Researcher: The target is the anti-adapter protein IraM: MKWIVIDTVIQPTCGISFSAIWGNMKMIIWYQSTIFLPPGSIFTPVKSGIILKDKEYPITIYHIAPFNKDLWSLLKSSQECPPGESKITNKCLHNSCIIKICPYGLK

The starting binder is a nanobody: QVQLQESGGGLVQPGGSLRLSCAASGFTLGDTYLSWVRQAPGEGREWVSSIKYGSGRTYYADSVKGRFTIARDNVKNTLYLLMDSLKSDDTAVYYCAKLDLNLTPPSFRIYWGQGTQVTVSS

In silico complex, binder last:
Amino acid sequence: MKWIVIDTVIQPTCGISFSAIWGNMKMIIWYQSTIFLPPGSIFTPVKSGIILKDKEYPITIYHIAPFNKDLWSLLKSSQECPPGESKITNKCLHNSCIIKICPYGLK
Amino acid sequence: QVQLQESGGGLVQPGGSLRLSCAASGFTLGDTYLSWVRQAPGEGREWVSSIKYGSGRTYYADSVKGRFTIARDNVKNTLYLLMDSLKSDDTAVYYCAKLDLNLTPPSFRIYWGQGTQVTVSS
């Protein structure tokens, strides 16, 4: 069964990501991943991670829950990335981000 | 036990200002996110602003940027929302909210205050 990413929030301080997805129902997944899953990504969950564009990526899914609008609004509004102000330093302020390629262009 | 109590709402003319307060008890303000959320009559809840306690980093909805300021007083354990240049569209019940996330085991809980009414009318 294929799941569609609606939106993704990265919390680098915790080392986890949250994605709102459309599967058999609208859900939020809490997971650890070295790749960013942008909106519109289509993937298949498997035992060791996901299959995305016919490639397997190891991710650790901590939790899958039905979509909750209040939870998502609060997660999205308090996301640590991208930085709230447009201060162009090209430097990521998070020492322990596990995302290999920053989707926001920070180093 | 987490408790949140809002105050400071009232009737104000367009262009006016108000300061909302959220008295918090039953937790330390350390590594938490506290938020202001509003609900206009007949509408869903709309996020307004958040602050991360540790870093002090603040976040605002586009509809209130430049007009509203979120702040905290750690001694009084109180969250504030300073509202300037109020418009009729700002009329709503304003709630203070605390989101608790736990990873072991994964769970969440949202604590809400009772709300305080802000009415902006000419």
């Amino acid at each position: 069964m294929k799941w569609i990413v609606i939106d993704t929030v990265i919390q680098p301080t915790c080392g986890i990501s949250f994605s709102a997805i459309w599967g058999n129902m609208k859900m939020i997944i809490w997971y650890q991943s070295t790749i960013f899953l942008p909106p519109g990504s289509i993937f298949t969950p498997v035992k060791s991670g996901i299959i995305l564009k016919d490639k397997e990526y190891p991710i650790t899914i901590y939790h899958i829950a039905p979509f909750n609008k209040d939870l998502w609004s609060l997660l999205k509004s308090s996301q640590e990335c991208p930085p709230g102000e447009s201060k162009i330093t090209n430097k990521c302020l998070h020492n322990s981000c596990i995302i290999k390629i920053c989707p926001y262009g920070l180093k | 036990q987490v408790q949140l109590q809002e105050s400071g709402g009232g009737l104000v003319q367009p262009g006016g200002s108000l300061r909302l307060s959220c008295a918090a008890s039953g937790f330390t303000l350390g590594d938490t996110y506290l938020s202001w959320v509003r609900q206009a009559p007949g509408e869903g809840r709309e996020w307004v602003s958040s602050i991360k306690y540790g870093s002090g980093r603040t976040y605002y909805a586009d509809s209130v940027k430049g007009r509203f300021t979120i702040a905290r007083d750690n001694v009084k354990n109180t969250l504030y929302l300073l509202m300037d240049s109020l418009k009729s569209d700002d009329t709503a019940v304003y709630y203070c909210a605390k989101l608790d996330l736990n990873l072991t085991p994964p769970s969440f809980r949202i604590y809400w205050g009772q709300g305080t009414q802000v009415t902006v009318s000419s």

How does it sit on the target?

Modeller: The structures are computed and every effect comes from a prediction model's assessment of the interface, so nothing here is measured. Numbering is sequential along each chain and follows no antibody scheme.

The binder's CDR3 loop covers a largely hydrophobic patch. Its L99 and I110 lie against the target helix bearing L71 and L74, while its L101, L103, P106 and F108 gather around target W30, on a strand. From the framework, R45 forms a salt bridge with target D70, W112 rests on that same aspartate, and W47 hydrogen bonds to target S77. Binder Y33 and K52 both engage target E80, in a loop.

Researcher: The first trial is L99M. What happens to that CDR3 leucine's fit against target L71, L74 and L75?

Modeller: The variant is a far poorer predicted binder than the start, which remains the baseline, meaning the best design so far. It has no reliable placement on the target, so its contacts are unknown. Methionine is hydrophobic too, but its flexible, unbranched chain may fit among those leucines less snugly.

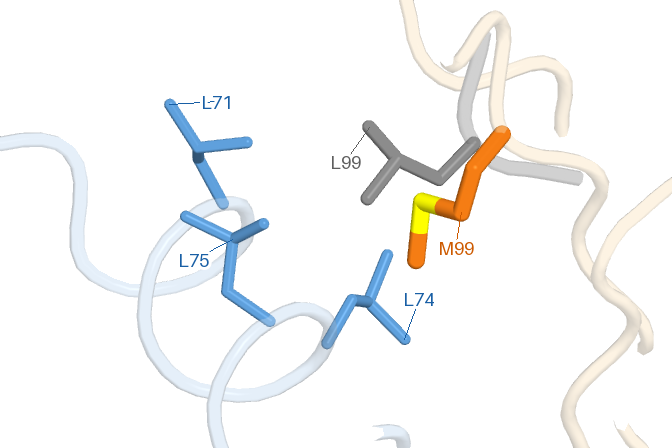
L99M is overlaid on the baseline pose near target L71, L74 and L75, with the old side chain gray, the new one orange and target residues blue. In every panel, a dashed line is a polar contact in that particular model; the description keeps to bonds found in a majority of the models.

Researcher: What about L101D, where the binder's leucine touches target W30 and L75?

Modeller: That is expected to reduce affinity sharply, and the binding position becomes uncertain. The likely cost is taking a charged carboxylate out of water and setting it against nonpolar side chains.

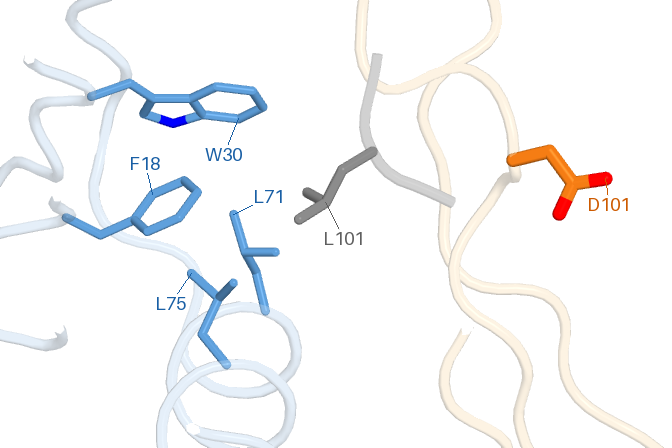
L101D is superimposed on the baseline pose beside target F18, W30, L71 and L75.

Researcher: Y59L changes a CDR2 tyrosine that only grazes target S77, Q79 and E80. How does it fare?

Modeller: It is a much poorer predicted binder, with no dependable pose. The tyrosine's light contacts do not explain so large a loss.

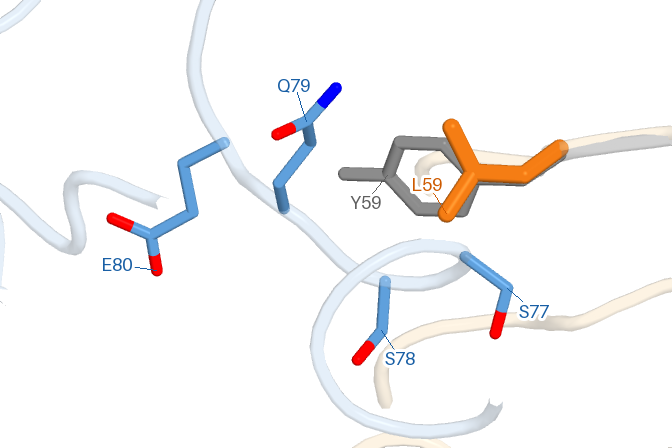
Y59L is placed on the baseline pose near target S77, S78, Q79 and E80.

Researcher: And I110V? That CDR3 isoleucine sits against target D70, L71 and L74.

Modeller: Expected affinity is greatly reduced, and the complex is no longer placed with confidence. Valine is just one carbon smaller, which suggests that this spot on the helix needs to be filled closely.

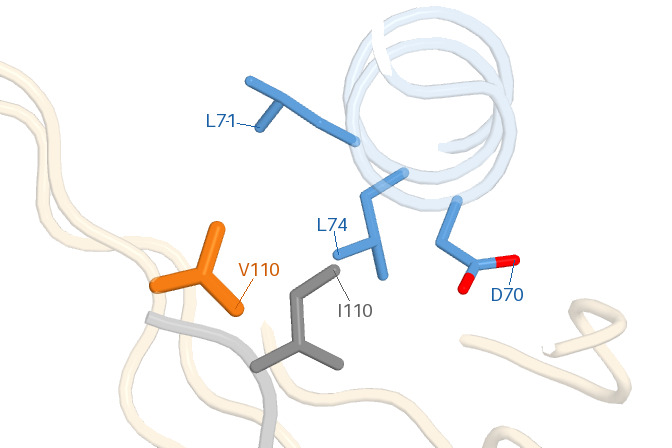
I110V is shown with target D70, L71 and L74.

Researcher: S107I replaces a CDR3 serine that brushes target W30. What follows?

Modeller: A poorer predicted binder, whose orientation is unsettled. A bulky, branched residue right after binder P106 might disturb the loop's shape, though the contacts offer no clear cause.

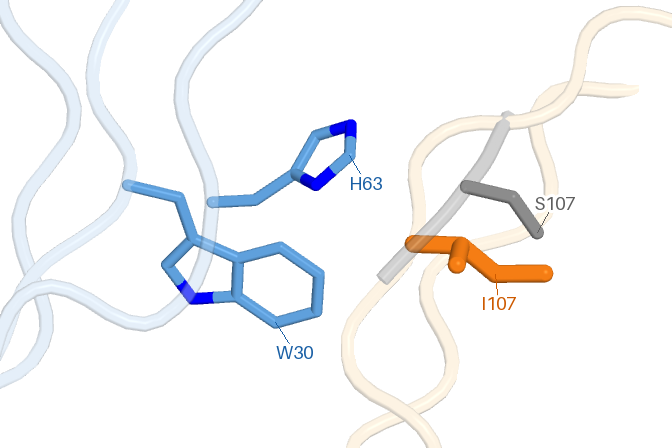
S107I appears beside target W30 and H63.

Researcher: The next trial pairs Y33I with I110Y. In CDR1, Y33 leans on target S78 and hydrogen bonds to E80, while binder I110 meets the helix at D70, L71 and L74.

Modeller: Together they are expected to reduce affinity severely, and no trustworthy pose emerges. A tyrosine ring may be too large for position 110, but the two effects cannot be separated.

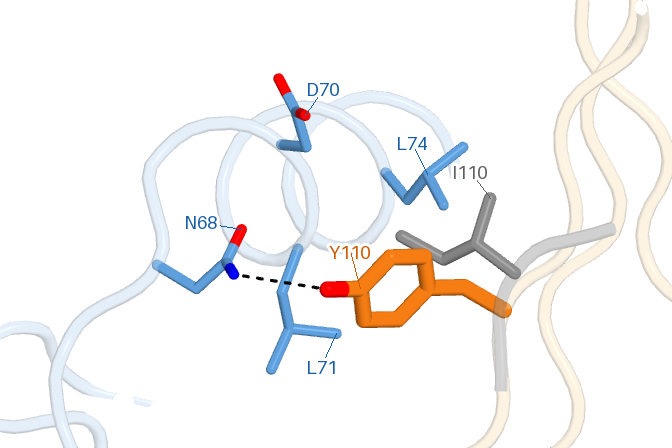
I110Y is shown among target N68, D70, L71 and L74.

Researcher: What of Y59F with L99P? One alters the binder's light touch near target Q79, the other its contact with the helix leucines.

Modeller: This is a far poorer predicted binder, with no settled placement. Proline would remove much of the leucine's packing surface and constrain the backbone, though losing the tyrosine hydroxyl could also contribute.

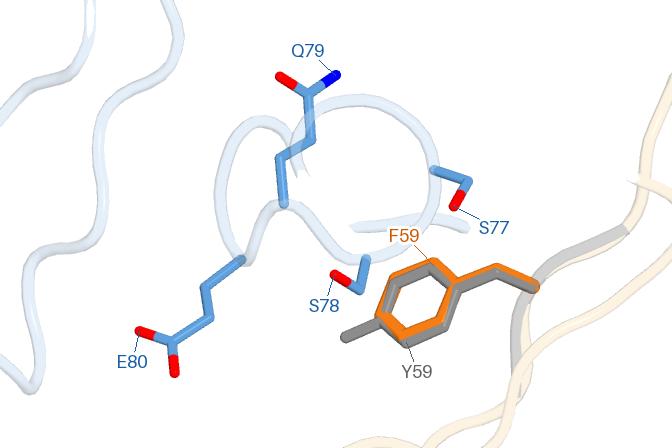
Y59F is overlaid on the baseline pose with target S77, S78, Q79 and E80.

Researcher: How about R57F with P106Q? Binder R57, in CDR2, lies against target P83, and binder P106 nestles against target W30, Y62 and H63.

Modeller: A large reduction in affinity is expected, and the new contacts cannot be read reliably. Glutamine may loosen a loop that proline holds in shape, but either mutation could be responsible.

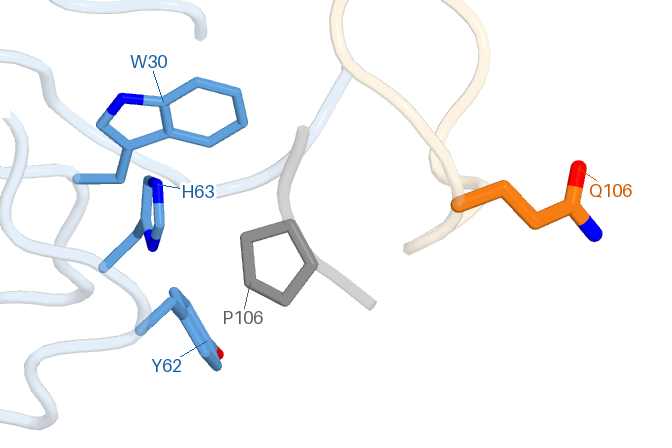
P106Q is set onto the baseline pose beside target W30, Y62 and H63.

Researcher: Y59Q with P106N puts amides at the binder's glancing contact near target Q79 and at its proline beside target W30. What is the result?

Modeller: It is a much poorer predicted binder, without a credible pose. Both positions lose a ring, so lost packing or rigidity is plausible at either.

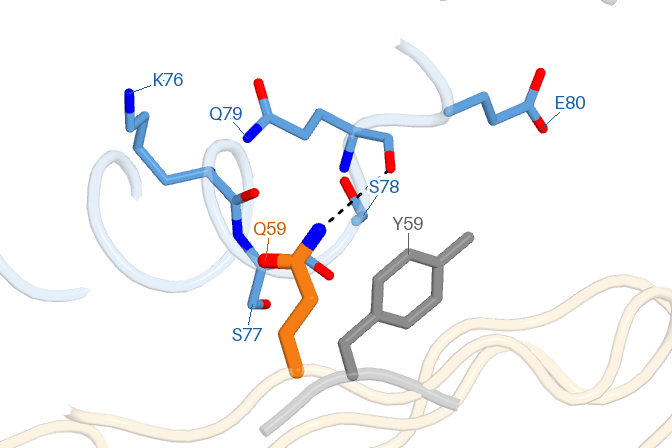
Y59Q is shown along target K76, S77, S78, Q79 and E80.

Researcher: And Y59Q with P106Q, at those same contacts?

Modeller: That too is expected to reduce affinity greatly, leaving the placement in doubt. The longer amide at 106 brings no rescue, although the shared Y59Q could mask a difference.

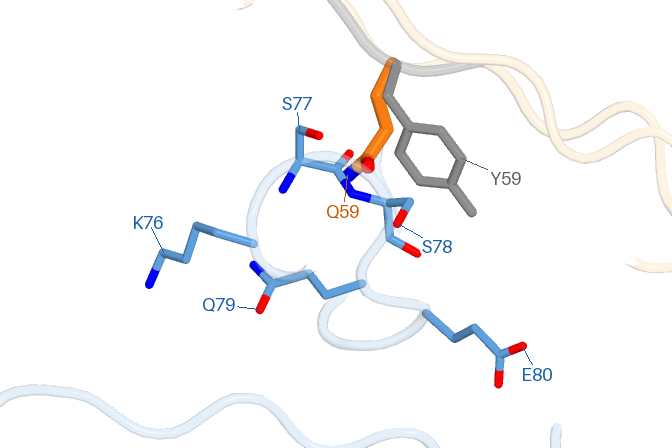
Y59Q is superimposed on the baseline pose along target K76 through E80.

Researcher: What does P106S do alone, given the proline's contacts with target W30, Y62 and H63?

Modeller: It makes a far poorer predicted binder with no well-defined pose. This time the loss belongs to position 106. Proline probably supplies both a compact nonpolar surface and a restricted backbone, and serine offers neither.

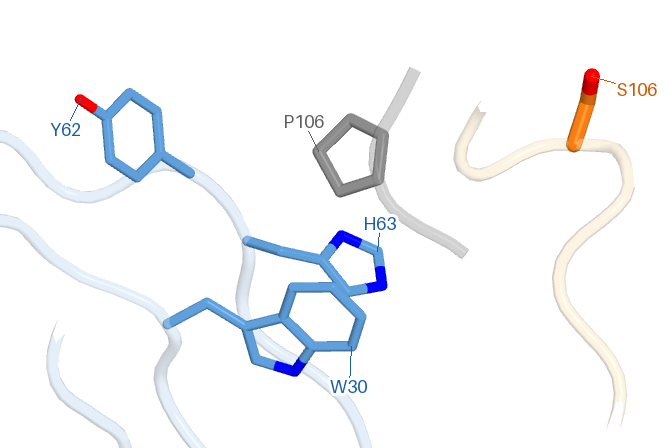
P106S is overlaid on the baseline pose near target W30, Y62 and H63.

Researcher: P106L with I110W puts larger hydrophobic residues at the binder positions facing target W30 and the helix around L71. How does that compare?

Modeller: Affinity is expected to be much reduced, and the binding mode is unclear. Hydrophobicity alone seems insufficient, perhaps because one or both replacements crowd the interface. The start is still the baseline.

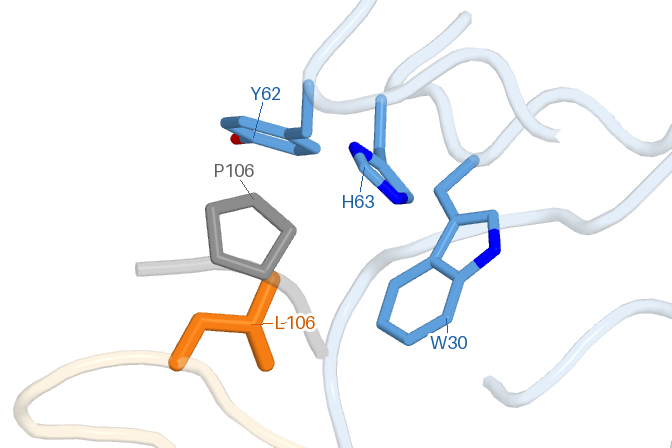
P106L is placed on the baseline pose with target W30, Y62 and H63.

Researcher: Next is Y33L, at the CDR1 tyrosine that touches target S78 and hydrogen bonds to E80.

Modeller: This is a better predicted binder and becomes the baseline. Leucine keeps the S78 contact and gives up the hydrogen bond. Elsewhere, binder R45 settles against target D70, the backbone of binder P106 hydrogen bonds to target H63, and binder F108 reaches target F18, while binder L103 leaves target I16. A smaller side chain may let the whole nanobody seat more comfortably. The earlier Y33I came with I110Y, so it cannot tell us whether isoleucine would also serve.

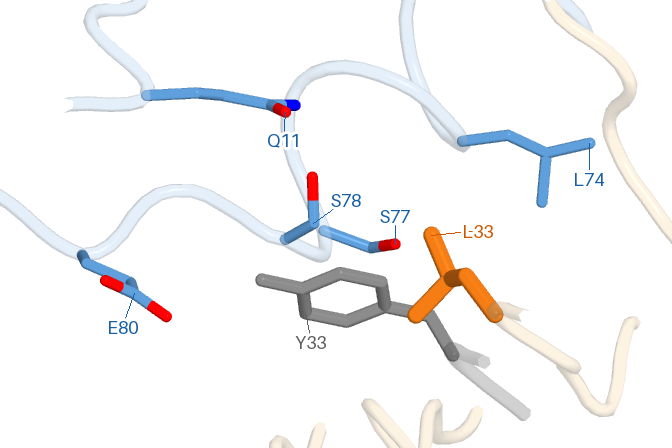
Y33L is shown with target Q11, L74, S77, S78 and E80.

Researcher: On that baseline, what about L103Y with F108Y? Binder L103 now touches target W30 and Y62, and binder F108 lies among target F18, I28, W30, H63, A65 and L71.

Modeller: The pair is expected to enhance affinity, and both are carried forward. Y103 hydrogen bonds to target Q11 and rests on I16 and W30, while Y108 keeps a narrower footprint on target W30 and L71. The binder loses the packing of R45 on D70 and of L99 on L75, along with the P106 backbone bond to H63. Tyrosine's longer reach across the target's strands at 103 may outweigh those losses, but neither mutation is tested alone.

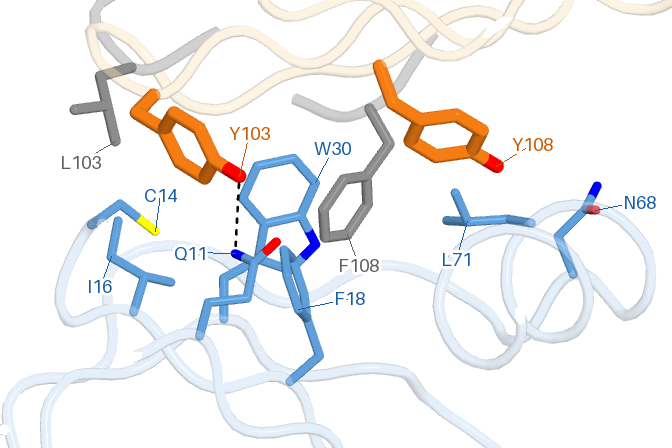
L103Y and F108Y are shown with target Q11, I16, F18, W30, N68 and L71.

Researcher: S55T with Y103L changes a CDR2 serine with no lasting target contact, and removes the tyrosine that meets target Q11, I16 and W30. What is predicted?

Modeller: The variant is a poorer predicted binder, so the baseline stands. L103 still touches I16 and W30 but cannot bond to Q11. Binder Y108 gains packing and a hydrogen bond with target N68, binder L101 loses target L75, and T55 makes no steady contact. This points to tyrosine being useful at 103, although an indirect effect of S55T is possible.

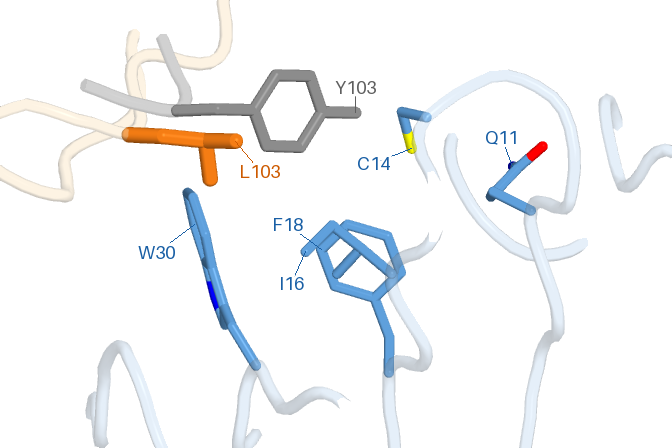
Y103L appears beside target Q11, C14, I16, F18 and W30.

Researcher: And Y59R? In the current baseline, that binder tyrosine lies against target S78.

Modeller: It is expected to enhance affinity and joins the baseline. R59 runs along target S77 and Q79 and hydrogen bonds to the Q79 backbone. Binder R45 regains its packing on target D70, as does binder L99 on target L75. Arginine probably suits this polar stretch because it carries hydrogen bond donors on a long chain. Leucine and phenylalanine lack such donors and glutamine is shorter, though those trials used an earlier baseline and only leucine came alone.

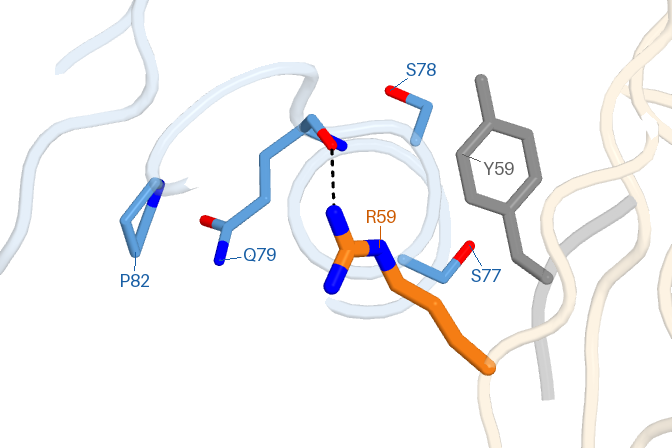
Y59R is shown with target S77, S78, Q79 and P82.

Researcher: What about N102D with P106T? In CDR3, N102 skims target W30, and P106 still sits against target W30, Y62 and H63.

Modeller: That gives a poorer predicted binder, and neither mutation is kept. T106 touches Y62 and H63 and hydrogen bonds to H63 and the Y62 backbone, and the backbone of binder R45 gains a bond to target K69. However, D102 has no stable contact, and binder positions 101, 106 and 108 all lose their packing on target W30. The added hydrogen bonds apparently fail to make up for uncovering the tryptophan, whichever mutation causes it.

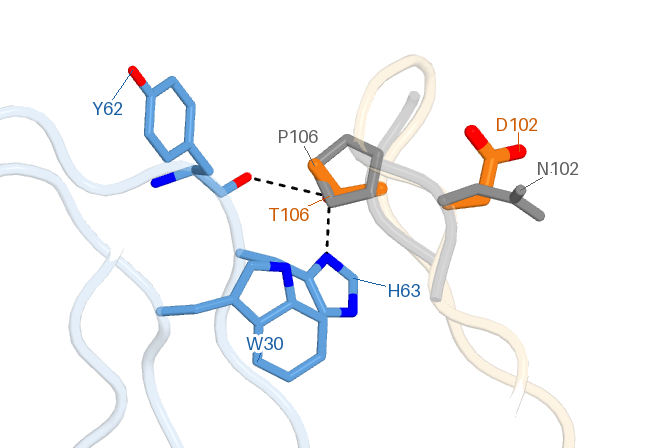
P106T and N102D are shown near target W30, Y62 and H63.

Researcher: Which design is best overall?

Modeller: The one carrying Y33L, Y59R, L103Y and F108Y, a far better predicted binder than the start, with a confidently modelled interface. Its sequence is: QVQLQESGGGLVQPGGSLRLSCAASGFTLGDTLLSWVRQAPGEGREWVSSIKYGSGRTRYADSVKGRFTIARDNVKNTLYLLMDSLKSDDTAVYYCAKLDLNYTPPSYRIYWGQGTQVTVSS

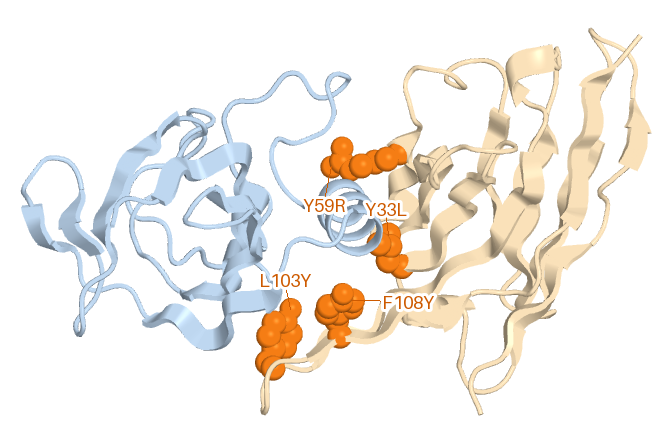
The whole final complex shows the target in pale blue and the binder in pale orange, with Y33L, Y59R, L103Y and F108Y as orange spheres.

Researcher: So what does IraM want from a binder?

Modeller: The predictions favor a closely fitted hydrophobic centre built from CDR3. Binder L99 and I110 supply branched aliphatic chains for the target helix around L71 and L74, while binder L101, P106, Y103 and Y108 enclose target W30. The tyrosines are favored as a pair. In the final model Y103 lies on target I16, F18 and W30 without the Q11 bond, so its ring may matter more than its hydroxyl.

Around that centre, they favor polar partners: binder R45 and K52 for salt bridges to target D70 and E80, binder S50 for a hydrogen bond to target S77, and binder R59 for one to the target's Q79 backbone. Framework W47 and W112 add packing, and leucine is preferred to tyrosine at binder position 33, against target S78.

They disfavor a negative charge at 101, even conservative changes at 99 and 110, isoleucine at 107, replacing the proline at 106, and trading coverage of target W30 for extra hydrogen bonds.